User: The target is a bacterial plasmid stabilization protein: MGRGSATAPGGIPRGPRPRSSGGRSTRESGTTFPVIPITYHEAAETELLNEIGYLELRAPGLGRRFYVEVRRAERLIAQFPESAEEIRPGIRKRILRKFRYSLIYSREADSVLILAVAHHSRRPEYWVGRVRNNDKETKGGA

The starting binder is a nanobody, numbered sequentially: DVQLVESGGGLVQPGGSLRLSCAASESISKNKDIAWYRQGPGEQRELVAVITSRGRTNYADSVKGRFTISRDNAKNMVYLLMSNLRPEDTAVYYCNRLFWEPWGQGTQVTVSS

Predicted structure:
Amino acid sequence: MGRGSATAPGGIPRGPRPRSSGGRSTRESGTTFPVIPITYHEAAETELLNEIGYLELRAPGLGRRFYVEVRRAERLIAQFPESAEEIRPGIRKRILRKFRYSLIYSREADSVLILAVAHHSRRPEYWVGRVRNNDKETKGGA
Amino acid sequence: DVQLVESGGGLVQPGGSLRLSCAASESISKNKDIAWYRQGPGEQRELVAVITSRGRTNYADSVKGRFTISRDNAKNMVYLLMSNLRPEDTAVYYCNRLFWEPWGQGTQVTVSS
């Protein structure tokens, strides 16, 4: 009597399943490698919160799904900071899945700075004024 | 797992003020965005206010200008100051990390009409 066994749906991947690529793990003495942290320009963080609120108002749970997608994009940026399209020298755009938004970011010395959470209908490069770190002068005097 | 416990609810007259408190069982200073939600009788729970780990705030339109969210990381506290309260603000108020579960018991706010 071969009916499909009552299967607990097992084995659903909980994430990618990379194969271990070999046993040559040197514990680099940096027991901690620097992990590229994600930081937010204040205006970009305000945009994130505003869009969460707007989307949640349109439909319960929509803001939550947006927040999850933003956090997923942040992890991809942290892991692969140079994989997204470069739109200006040192500035990249990562398009979110399933939402008409992009994260605009720059690679800083110790971090990634999110410059904008940009809806695709906004004027292109409206965030340019947020790139003040490019104005840093060298140490003054001497 | 941060546990968050709400307090400070009560009965208040329309136009009155009330401050809700949210005590965290451990530090909320790093990477923890905290939110207040509310659920009125027969209604779905709604997001009322958010404060990020960096102190950026956002509010639902229905409470903007009347409610203020703040945090004190040294005390592991988040507050919701409610002013100019209206009968429609009557609800159980919940404090949690933004979009996390499970929910605490909440604190009842009743604005007498």

Reply: All structures and binding effects here are computed predictions, not measurements.

User: What happens with tyrosine in place of Asp33, in the binder's CDR1?

Reply: The variant ranks better and becomes the incumbent. Aspartate hydrogen-bonds to target Tyr67 and forms a salt bridge with Arg71. Tyrosine instead lies against Glu45, Leu48, Leu49 and Tyr67, hydrogen-bonding to Glu45. The binder shifts, and its Thr52 loses a hydrogen bond to that glutamate. A ring with a polar tip probably suits this greasy patch with an acidic edge.

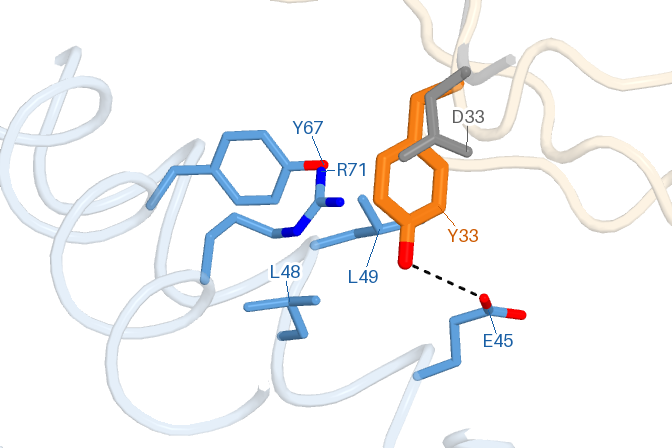
Tyrosine (orange) in place of Asp33 (gray), with target Glu45, Leu48, Leu49, Tyr67 and Arg71 in blue. Dashes in these pictures mark polar contacts in a single prediction; the text follows the consensus of the predictions, so the two can differ.

User: What about glycine in place of Arg56 in CDR2, with phenylalanine in place of Leu98 in CDR3?

Reply: That ranks worse, so the incumbent stays. Glycine gives up arginine's salt bridge to target Glu42, while phenylalanine keeps Tyr67 and adds Leu49 and Ile52 as the binder moves. Either a looser CDR2 or the bulkier ring could be responsible.

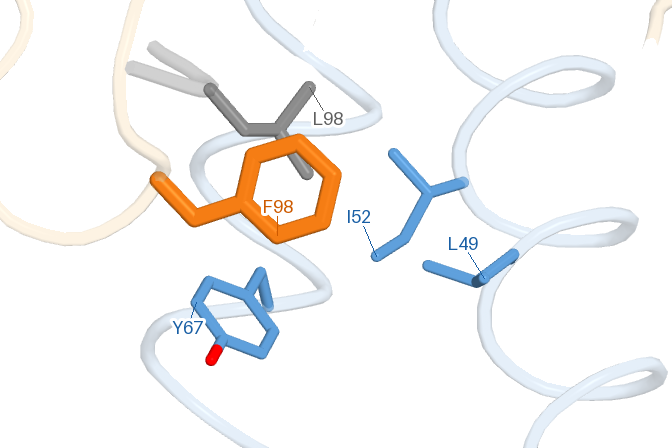
Phenylalanine in place of Leu98, with target Leu49, Ile52 and Tyr67.

User: And glutamate in place of Lys32 in CDR1, plus tyrosine in place of Arg56?

Reply: The pair ranks far worse and is dropped. Lysine's unfavorable approach to target Arg71 disappears, but so does its salt bridge with Glu74. Tyrosine replaces the Glu42 salt bridge with a hydrogen bond, and the binder repositions. Losing both charge pairs may explain the fall.

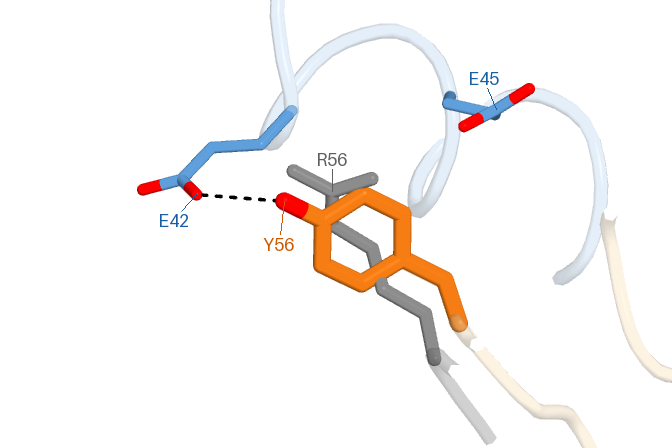
Tyrosine in place of Arg56, near target Glu42 and Glu45.

User: How do serine in place of Thr52 and threonine in place of Arg56 fare, both in CDR2?

Reply: Together they rank better, and both are kept. Thr52 only grazes the target, whereas serine hydrogen-bonds to Glu45. The new Thr56 trades the Glu42 salt bridge for another hydrogen bond to Glu45 and rests against Thr46 and Leu49. Short hydroxyl side chains seem to let the loop settle against this helix, though neither swap is isolated.

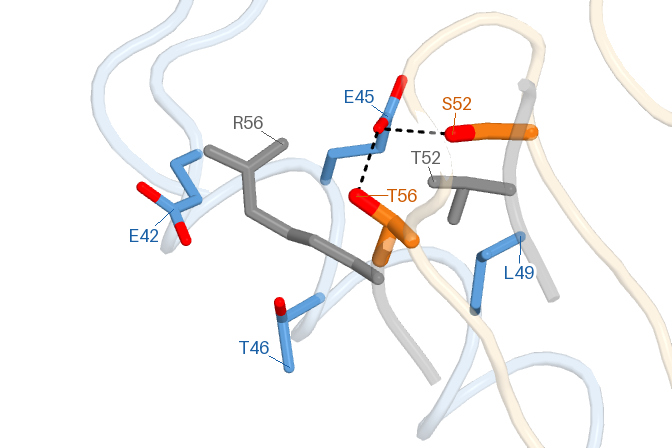
Threonine in place of Arg56 and serine in place of Thr52, with target Glu42, Glu45, Thr46 and Leu49.

User: What about asparagine in place of Ser52, with phenylalanine in place of Trp100 in CDR3?

Reply: This variant ranks far worse and is discarded. Asparagine still hydrogen-bonds to target Glu45, but binder Arg54 and Thr56 lose their packing there, and Thr56 its hydrogen bond. Neither residue at binder position 100 holds a steady contact, so disturbance around Glu45 is the likelier cause.

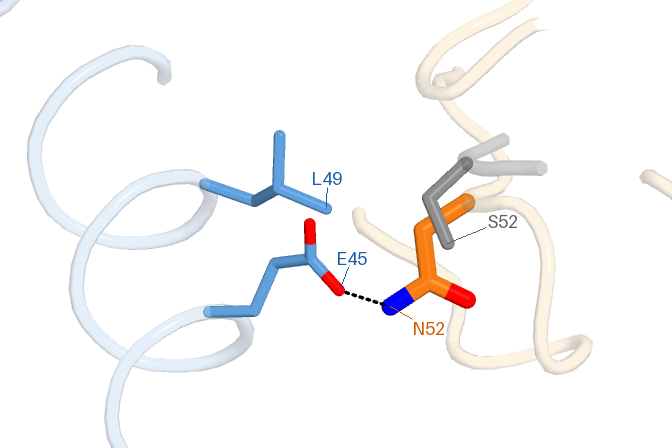
Asparagine in place of Ser52, beside target Glu45 and Leu49.

User: Suppose CDR1 takes proline in place of Ser29 and glutamate in place of Lys32, and CDR3 serine in place of Trp100?

Reply: The combination ranks better and is the new incumbent. Binder positions 29 and 100 have no lasting contact before or after, and position 32 goes from brushing target Tyr40 and Glu45 to brushing Arg71. Binder Asn31 gains a backbone hydrogen bond to that arginine, while Tyr33 loses its bond to target Glu45. These contacts do not clearly explain the gain.

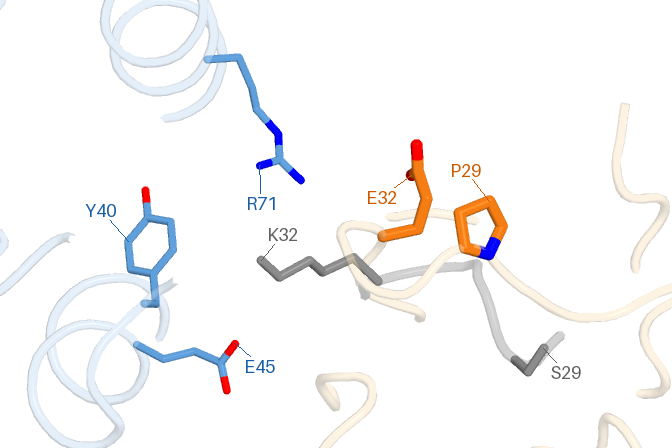
Glutamate in place of Lys32 and proline in place of Ser29, with target Tyr40, Glu45 and Arg71.

User: And glutamate in place of Asn31 in CDR1, with lysine in place of Ser52?

Reply: They rank far worse, and neither is kept. The backbone bond to target Arg71 vanishes. Lysine turns serine's hydrogen bond with Glu45 into a salt bridge, but the binder shifts and its Arg54 loses its own bridge there. The long side chain may displace an existing partner.

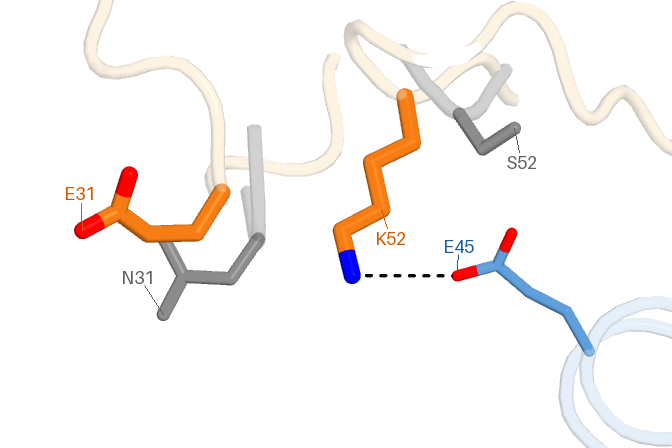
Lysine in place of Ser52 and glutamate in place of Asn31, with target Glu45.

User: What does tyrosine in place of Leu98 do alone?

Reply: It ranks far worse, so leucine stays. Tyrosine keeps the contact with target Tyr67 and reaches Ile52, but the binder moves. The ring may be too large for this spot between helices, despite touching more of the target.

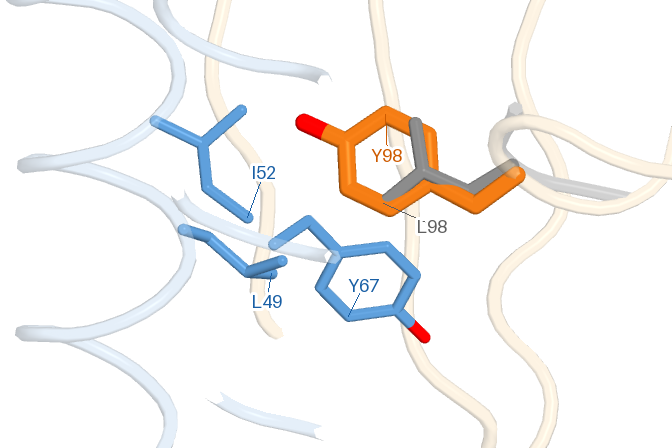
Tyrosine in place of Leu98, the old binder overlaid on the new pose, with target Leu49, Ile52 and Tyr67.

User: How about threonine in place of Ser52 and isoleucine in place of Leu98?

Reply: The incumbent holds, as this ranks worse. Threonine keeps the bond to target Glu45 and adds Leu49, and isoleucine still meets Tyr67. Yet binder Tyr33, Thr56 and Phe99 each lose some packing. Branching near the backbone may nudge these neighbors.

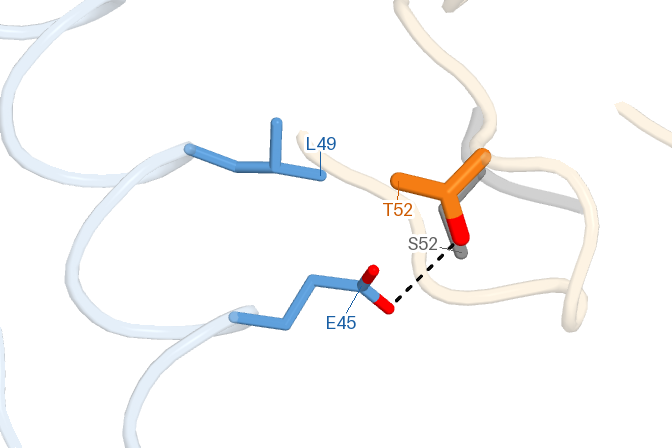
Threonine in place of Ser52, with target Glu45 and Leu49.

User: What of histidine in place of Arg54 and tyrosine in place of Thr56 in CDR2, with methionine in place of Phe99 in CDR3?

Reply: The variant ranks far worse and is set aside. Histidine loses arginine's hold on target Glu45 and the Tyr40 backbone, and binder positions 52 and 56 stop hydrogen-bonding to Glu45 in the altered pose. Methionine retains phenylalanine's partners, which suggests the damage lies mainly in CDR2.

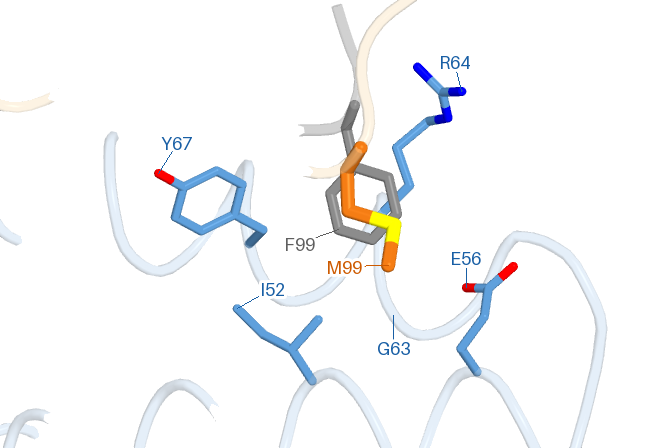
Methionine in place of Phe99, among target Ile52, Glu56, Gly63, Arg64 and Tyr67.

User: And glutamate in place of Asn31, with phenylalanine in place of Asn58 in CDR2?

Reply: It ranks about the same, leaving the incumbent unchanged. Glutamate preserves the backbone bond to target Arg71. Phenylalanine gives up a hydrogen bond to Asn50 but spreads over Leu49, Asn50, Gly53 and Leu57, perhaps an even trade. Glutamate's apparent tolerance here points to Lys52 as the problem in its earlier pairing.

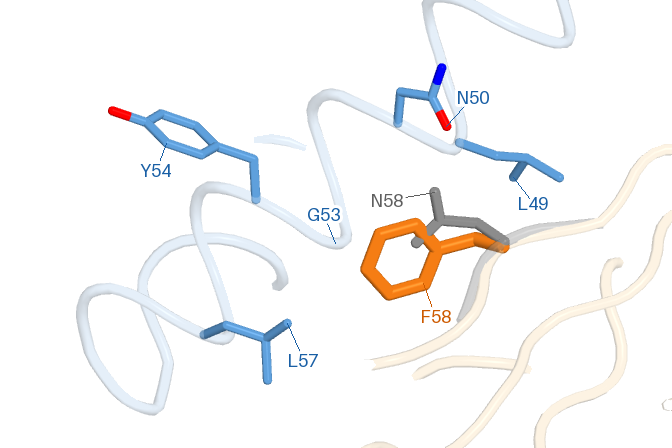
Phenylalanine in place of Asn58, with target Leu49, Asn50, Gly53 and Leu57.

User: What happens with methionine in place of Tyr33?

Reply: This swap ranks far worse and is rejected. Methionine keeps target Leu48 and Leu49 but loses Glu45 and Tyr67, so a flexible chain apparently cannot span the patch as the ring does.

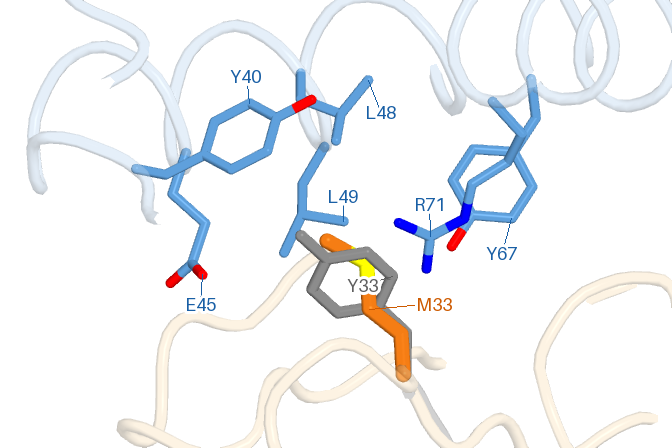
Methionine in place of Tyr33, with target Glu45, Leu48, Leu49 and Tyr67.

User: And leucine in place of Tyr33?

Reply: Leucine also ranks far worse, so tyrosine remains. The binder shifts, keeping target Leu49 and Tyr67 at this position but losing Glu45 and Leu48. Hydrophobicity alone seems insufficient.

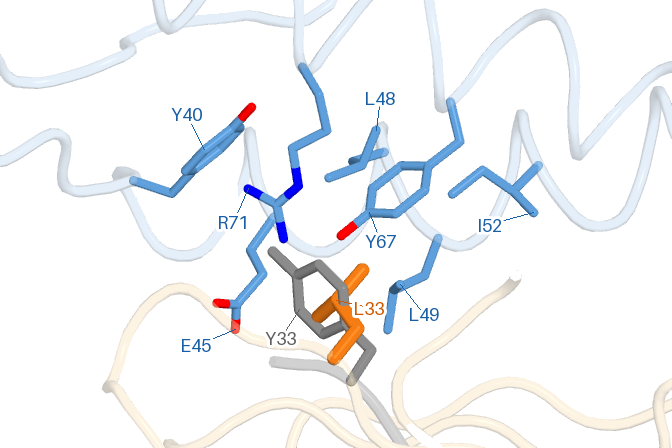
Leucine in place of Tyr33, near target Glu45, Leu48, Leu49 and Tyr67.

User: How do aspartate in place of Asn58 and phenylalanine in place of Leu98 fare?

Reply: They rank far worse and are not carried forward. Aspartate stays against target Leu49 but loses the Asn50 hydrogen bond, plausibly leaving an unpaired charge on a greasy surface. Phenylalanine again adds target Leu49 and Ile52, and its bulk may share the blame.

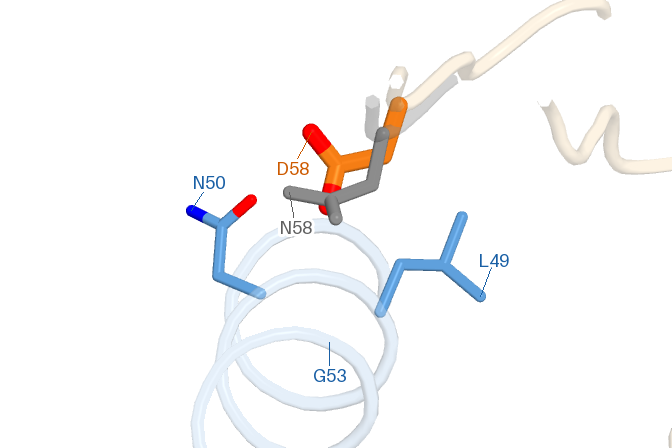
Aspartate in place of Asn58, with target Leu49, Asn50 and Gly53.

User: What about leucine in place of Val50 in CDR2, glycine in place of Ser52 and leucine in place of Phe99?

Reply: Against the incumbent, which stays, this ranks far worse. Binder position 50 moves from target Leu49 to Ile52, and glycine forfeits the Glu45 hydrogen bond. Leu99 keeps target Tyr67 and gains Val68 and a backbone bond to Arg64, but leaves Ile52, Glu56 and Gly63. Any of these swaps could contribute.

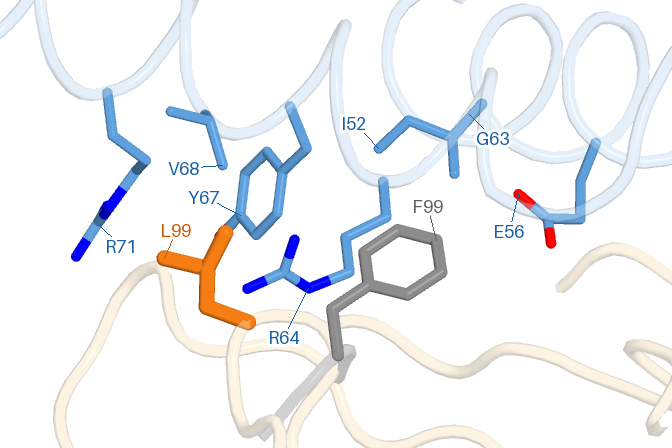
Leucine in place of Phe99, with target Ile52, Glu56, Gly63, Arg64, Tyr67 and Val68.

User: Which design is best overall, and what does this target want?

Reply: The incumbent ranks far better than the start, with a confidently predicted interface. It carries Pro29, Glu32, Tyr33, Ser52, Thr56 and Ser100: DVQLVESGGGLVQPGGSLRLSCAASESIPKNEYIAWYRQGPGEQRELVAVISSRGTTNYADSVKGRFTISRDNAKNMVYLLMSNLRPEDTAVYYCNRLFSEPWGQGTQVTVSS

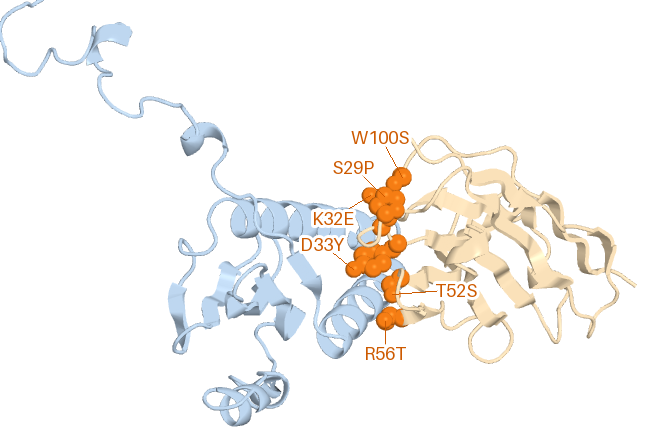
The final complex, target pale blue and binder pale orange, with side chains changed from the start as orange spheres.

The predictions favor tyrosine at binder position 33, spanning target Glu45, Leu48, Leu49 and Tyr67. Around Glu45 they favor a compact polar group from CDR2: small hydroxyl side chains at Ser52 and Thr56, and a positive charge at Arg54.

In CDR3, leucine is the preferred residue at 98, against target Tyr67, while binder Phe99 covers the adjoining surface from target Ile52 to Arg64, although it is never swapped alone. Binder position 58 appears to accept either an amide or an aromatic ring, and position 31 makes its contact through a backbone bond.

The predictions argue against methionine or leucine at 33 and, mostly from combined swaps, against rings at 98, larger side chains at 52, tyrosine at 56 and aspartate at 58. Added contacts do not reliably improve predicted binding, especially when they disturb the group around target Glu45.